# Mutating a minibinder against the hydrolase STH3160

The target was the UPF0173 metal-dependent hydrolase STH3160 from Symbiobacterium thermophilum.

Target sequence: MQIRYLGHSAFEITDGKWNLLIDPFITGNPACPVKAEELHPQYILVTHLHDDHVGDTVAIAKRTGATVITSFEGGQALAAQGVKVADMALGGKRRFDFGLVRVTLAFHGFGPTGGHACGFVIHIGGKRIYHAGDTALFSDMKLLNGVIEEPGIDVAMLPIGDNYTMGPEDAAVAVEWIRPKVVIPMHWGTFPVLVQDASGFAARVRETGASQPVVLRPGETYTL

Starting binder sequence: SEAEVRRLAEERRQLRRELADVAAGGDDPEEAERLQDRINEIMKRLLKIVPEDNAYAAFALFFI

Structure prediction before any mutation:
């Protein structure tokens, strides 16, 4: 199974049979090394409708026929643009051909369309992958450590950009609570207002022993 | 200026809608590329307007 970082909060996940995109901000993303037309997902997961997350979702979904997995309000907005939507809500679970998706809480402001930002736990290829979306630190993240997800999280993608999300210090606390096997920092370096270097986060995580930090550059792949 | 940032963000939103329509047709990759290039150019202009302390331009990059 492979996880490719596309910059900012954009990821491509495949088990060899199913190809998933998350928050495909590709066009206009100064960190992204690929073009949107190179991507061929069956499913696109969208954490919220800010431009730096929803990005090229509609264009890619219309070209490929991919089903968009997102919140109810996000789903209504995207379905109005003519894409296939599997809408969900905070705390819900749903089976898909690749496995299962749980919609997690996230604490982040509304986009221009209103609604609730979220994260996802994705069950694919026998692995549990947590993409936090944009969020503050919050104590219910502890539930991911063997309470609502058994045995726990294999890979977590956490924002570290600070200012609009968790910064590196708070994200390291999230790692201590979640204890994923691997943690990949995201939402850093893309714009000047964000944290520009993930090495401080990685050092904090190593010091705690709670997870293995894996810092990907855009275009790089983690194999698990 | 706020007016310029607003205008650029609105143009970016319109270009993404046009790109989605062209992608649905699937038969004009040159037009899709032109639209992507215009979006990228808007982002470059927004990044030049955003000093570290300009909250409105940062707002336009993320929220509108």
């Amino acid at each position: 199974m492979q996880i490719r970082y596309l910059g900012h909060s954009a990821f491509e996940i495949t088990d060899g049979k199913w190809n998933l995109l998350i928050d495909p901000f590709i066009t206009g993303n100064p960190a992204c090394p690929v073009k949107a037309e190179e991507l061929h997902p069956q499913y696109i997961l969208v954490t919220h409708l800010h431009d730096d997350h929803v990005g090229d979702t509609v264009a890619i979904a219309k070209r490929t026929g991919a089903t968009v997995i997102t919140s109810f309000e996000g789903g209504q907005a995207l379905a109005a643009q003519g894409v296939k939507v599997a809408d969900m809500a905070l705390g819900g679970k749903r089976r898909f051909d690749f496995g299962l998706v749980r919609v997690t809480l996230a604490f982040h402001g509304f986009g221009p369309t209103g609604g609730h930002a979220c994260g996802f736990v994705i069950h694919i290829g026998g692995k549990r992958i947590y993409h936090a979306g944009d969020t503050a630190l919050f104590s219910d993240m502890k539930l991911l450590n063997g309470v609502i997800e058994e045995p726990g999280i294999d890979v977590a993608m956490l924002p570290i950009g600070d200012n609009y999300t968790m910064g590196p210090e708070d994200a390291a606390v999230a790692v201590e609570w979640i204890r994923p096997k691997v943690v990949i920092p995201m939402h850093w370096g893309t714009f000047p207002v964000l944290v520009q270097d993930a090495s401080g986060f990685a050092a904090r995580v190593r010091e705690t022993g709670a997870s293995q930090p894996v810092v990907l550059r855009p275009g790089e792949t983690y194999t698990l | 200026s706020e007016a310029e940032v607003r205008r650029l963000a609105e143009e970016r939103r319109q270009l993404r809608r046009e790109l989605a329509d062209v992608a649905a047709g699937g038969d004009d990759p040159e037009e899709a590329e032109r639209l992507q290039d215009r979006i990228n150019e808007i982002m470059k202009r927004l990044l030049k307007i955003v000093p570290e302390d300009n909250a409105y331009a940062a707002f336009a990059l993320f929220f509108i």

All structures and binding outcomes here were computed, so none should be taken as an experimental measurement.

1. The first candidate changed the binder's glutamine 36 to leucine, leucine 47 to methionine and phenylalanine 63 to arginine. It scored far below the starting design, which remained the reference, the best design so far. Gln36 had hydrogen-bonded to target Glu37, Leu47 had rested against target Pro30 and Phe191, and Phe63 against target His50 and Tyr164. The mutant could not be placed reliably on the target. Losing a hydrogen bond or putting a charge among aromatic rings may have hurt, but no mutation could be singled out.

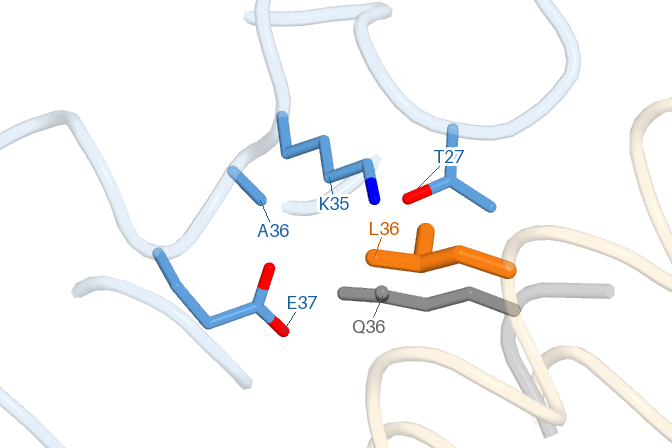
Glutamine 36 to leucine, with the old side chain in gray, the new one in orange, and target Thr27, Lys35, Ala36 and Glu37 in blue. Only one of the repeated predictions is pictured each time, with dashes for its possible hydrogen bonds; a bond that most other predictions lack is treated as absent in the text.

2. Leucine 61 to glutamate gave a better predicted binder, which became the reference. Leu61 had touched target Phe191, whereas Glu61 found no lasting partner and the pose shifted. Binder Arg13 gained a salt bridge to target Asp51, and Arg12 replaced Arg16 in bonding to the backbone of target Thr27. The benefit probably came from this repositioning.

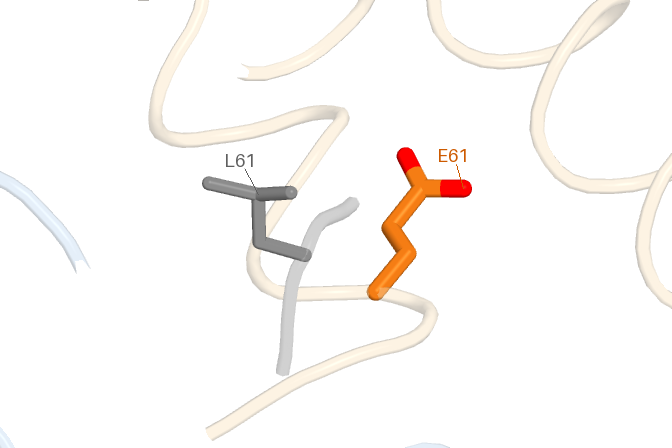
Leucine 61 to glutamate, with the old binder laid onto the new pose and no target residue near enough to draw.

3. Arginine 16 to tyrosine, together with proline 51 to glutamate, brought a slight predicted gain, and both were kept. Position 16 traded a salt bridge with target Asp51 for packing against Thr27, Gly55 and Asp56 and a hydrogen bond to the Thr27 backbone, a bond that binder Arg12 lost. Binder Glu51 settled against target Pro192, which the proline had only grazed. Closer packing at either site could have helped.

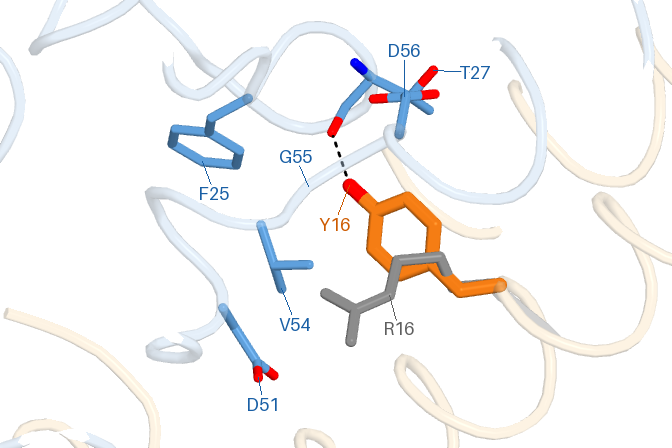
Arginine 16 to tyrosine, with target Phe25, Thr27, Asp51, Gly55 and Asp56.

4. Tyrosine 56 to leucine and phenylalanine 59 to isoleucine produced a large predicted loss and were dropped. The binder's two rings had lain against target Val193 and Phe191, respectively, and without them no dependable pose emerged. Both replacements were hydrophobic, suggesting that ring size or shape mattered in at least one position.

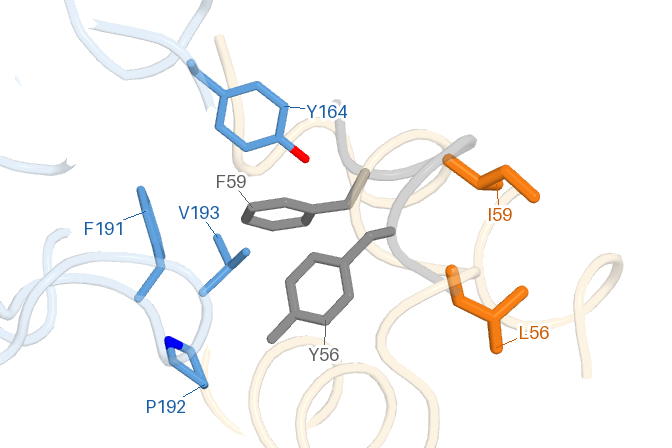
Tyrosine 56 to leucine and phenylalanine 59 to isoleucine, with target Tyr164, Phe191, Pro192 and Val193.

5. The next candidate combined alanine 23 to glutamate, alanine 24 to glycine and tyrosine 56 to tryptophan. It scored about level with the reference and was set aside. Glu23 added a salt bridge to target Arg63, and Trp56 reached beyond target Val193 to Phe191 and Pro192, while Gly24 nearly lost touch with target Lys62. These effects may have cancelled, or each may have been small.

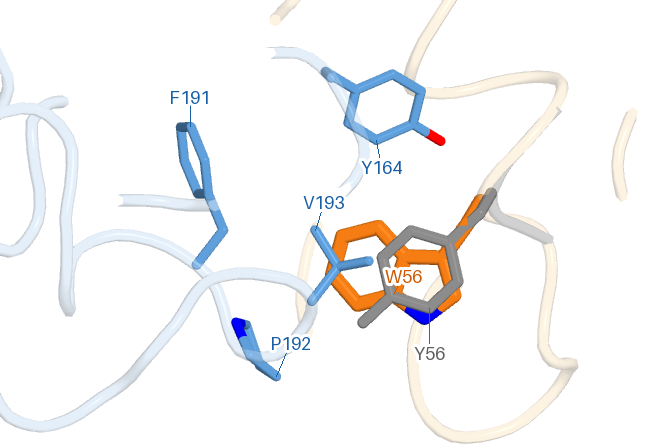
Tyrosine 56 to tryptophan, with target Tyr164, Phe191, Pro192 and Val193.

6. Isoleucine 64 to leucine, at the binder's C-terminus, made little predicted difference, and the reference stood. Leucine still leaned on target Tyr164 and Phe191 and added Leu194. Its backbone kept hydrogen bonds to target Asp52 and His108 but lost the one to His50. The two isomers seemed to fill the site about equally.

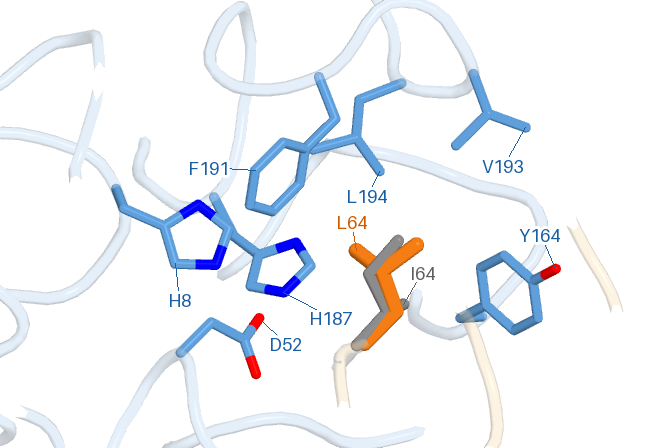
Isoleucine 64 to leucine, with target Asp52, Tyr164, His187, Phe191 and Leu194.

7. With alanine 24 to tyrosine and isoleucine 39 to glutamine, the candidate underperformed in silico and was discarded. The positions kept their respective target partners, Lys62 and Thr27, so their own contacts did not explain the loss. Among shifts elsewhere, salt bridges from binder Arg12 to target Asp51 and from binder Glu33 to target Lys35 disappeared. Bulk at 24 or polarity at 39 may have disturbed the fit.

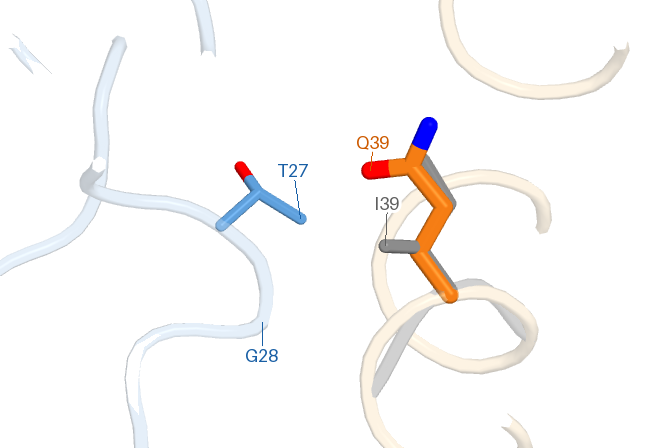
Isoleucine 39 to glutamine, with target Thr27 and Gly28.

8. Asparagine 40 to serine left predicted binding essentially unchanged and was not adopted. Like asparagine, serine hydrogen-bonded to the backbone of target Gly28, so the shorter polar side chain apparently sufficed. Nearby, binder Met43 exchanged contact with target Phe191 for Phe25.

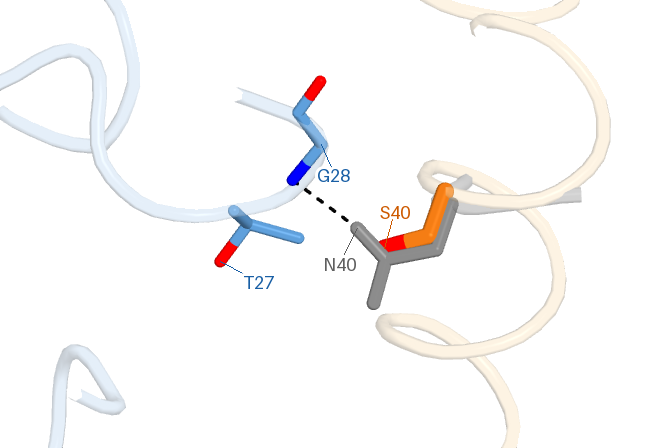
Asparagine 40 to serine, with target Thr27 and Gly28.

9. Methionine 43 to glutamine, paired with isoleucine 64 to histidine, scored on a par with the reference, which stayed in place. Both positions lost contact with target Phe191, although binder Phe63 picked it up. His64 lay against target His50, His108 and Tyr164 and hydrogen-bonded to His50. Its new polar contacts may have offset the lost hydrophobic ones.

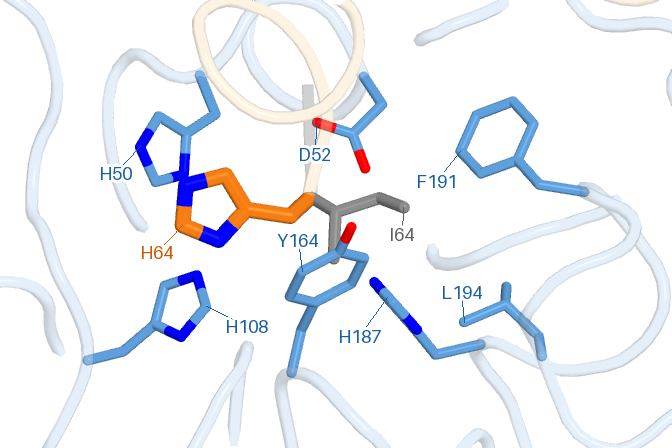
Isoleucine 64 to histidine, with target His50, Asp52, His108, Tyr164 and Phe191.

10. A candidate carrying arginine 12 to asparagine, alanine 23 to glutamate and asparagine 40 to serine outperformed the reference in silico and replaced it. Position 12 gave up its salt bridge to target Asp51, and Glu23 formed one with target Arg63 while staying against Ala59. Binder Ser40 and Tyr16 swapped partners on the target backbone, Ser40 now bonding to Thr27 and Tyr16 to Gly28. Glu23 and Ser40 had each appeared in neutral candidates, and Asn12 was never tried alone, so the gain could be credited only to the set.

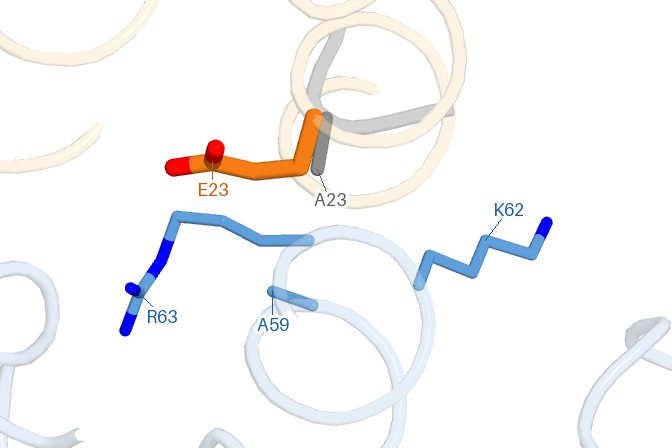
Alanine 23 to glutamate, with target Ala59, Lys62 and Arg63.

11. Isoleucine 64 to leucine was then tried on this reference. It gave neither a predicted gain nor a loss and was not kept. Leucine preserved packing with target Tyr164, Phe191 and Leu194 but lost His187 and the backbone bond to His50, which suggested that those two contacts were dispensable.

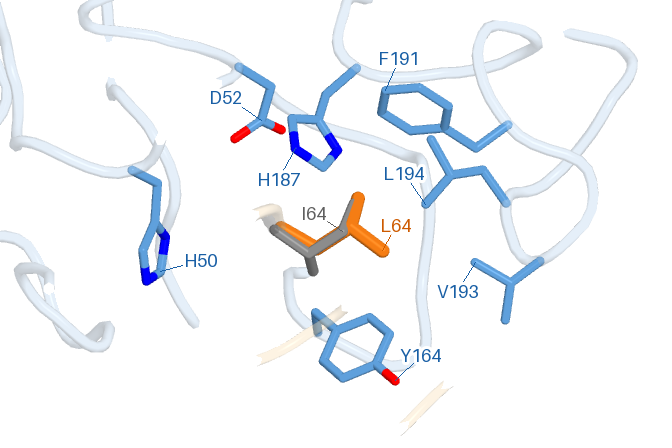
Isoleucine 64 to leucine, with target His50, Asp52, Tyr164, His187, Phe191 and Leu194.

12. Isoleucine 64 to glycine scored above the reference and was carried forward. The position lost all its packing and retained only its backbone hydrogen bond to target His108. Meanwhile, binder Phe59 gained contact with target Tyr164, Phe62 with target Asp51, and Tyr16 with target Thr27. Since leucine and histidine had brought no gain here, removing the side chain may have given the neighbouring helix room or freedom to settle.

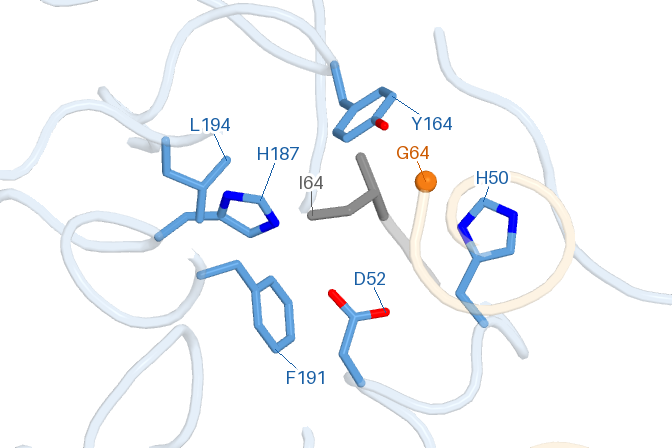
Isoleucine 64 to glycine, with target His50, Asp52, Tyr164, His187, Phe191 and Leu194.

13. Alanine 20 to glycine was about neutral in silico, so alanine stayed. Its methyl group had sat against target Val58 and Ala59, whereas glycine only brushed Ala59 and Lys62. The salt bridge from binder Glu23 to target Arg63 also vanished, suggesting that neither interaction was decisive.

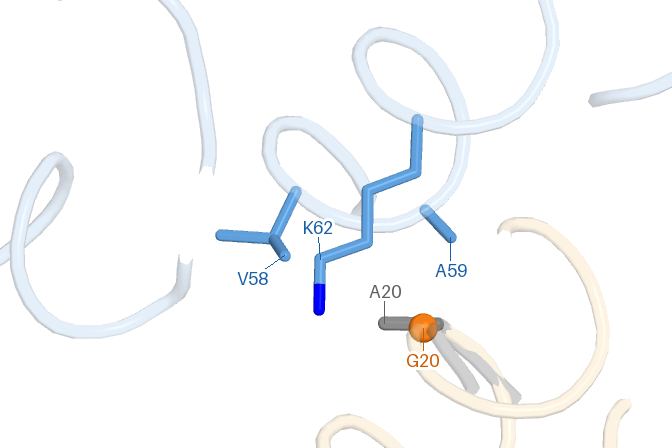
Alanine 20 to glycine, with target Val58, Ala59 and Lys62.

14. Tyrosine 56 to tryptophan, this time alone, yielded a comparable predicted binder and was not retained. Tryptophan held on to target Val193 and added Pro192, while binder Phe63 lost target Phe191 and binder Tyr16 stopped packing against target Thr27. The site appeared to accept the larger ring without rewarding it.

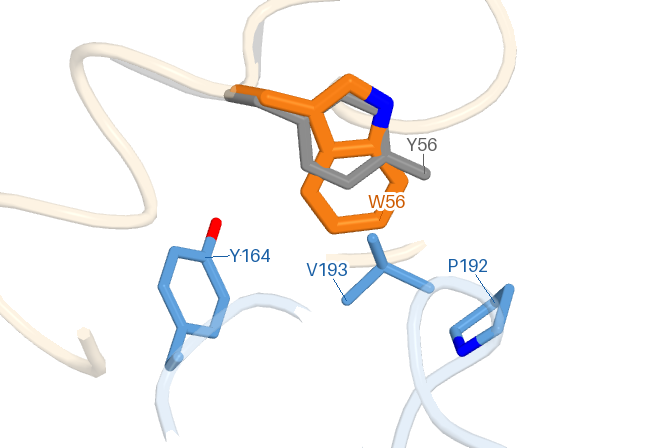
Tyrosine 56 to tryptophan, with target Tyr164, Pro192 and Val193.

The best design overall was candidate 12, a far better predicted binder than the start, with a confidently modelled interface. It carried arginine 12 to asparagine, arginine 16 to tyrosine, alanine 23 to glutamate, asparagine 40 to serine, proline 51 to glutamate, leucine 61 to glutamate and isoleucine 64 to glycine.

Final binder sequence: SEAEVRRLAEENRQLYRELADVEAGGDDPEEAERLQDRISEIMKRLLKIVEEDNAYAAFAEFFG

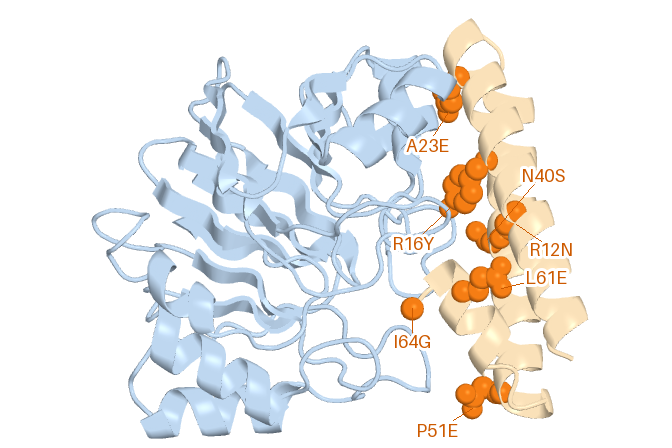
The whole final complex, with the target in pale blue, the binder in pale orange and the side chains that differ from the start as orange spheres.

Against this target, the predictions favored aromatic rings on the binder's third helix. Tyr56 and Phe59 covered the target patch of Tyr164, Phe191 and Val193, with tryptophan tolerated at 56. Phe62 and Phe63 lay against target Asp51, and Phe63 also reached Phe191. On the second helix, hydrophobic Ile39, Met43 and Leu47 lined the target's Thr27, Gly28 and Phe191, while polar Gln36 and Ser40 hydrogen-bonded to target Glu37 and the Thr27 backbone.

On the first helix, the favored design placed Tyr16 against the target loop at Thr27 and Gly28 and kept positions 20 and 24 small. It also matched charges, with binder Arg13, Asp21 and Glu23 facing target Asp51, Lys62 and Arg63, although an extra salt bridge did not guarantee a predicted gain. Nor was more hydrophobic contact always preferred, since glutamate at 61 and glycine at 64 each scored above a residue that packed on the target.

The changes to avoid were seen only in combinations. The predictions most strongly disfavored replacing both rings at 56 and 59 with aliphatic side chains, and combining Leu36 and Met47 with Arg63 in the binder. Less severely, they disfavored a bulky residue at 24 together with a polar one at 39.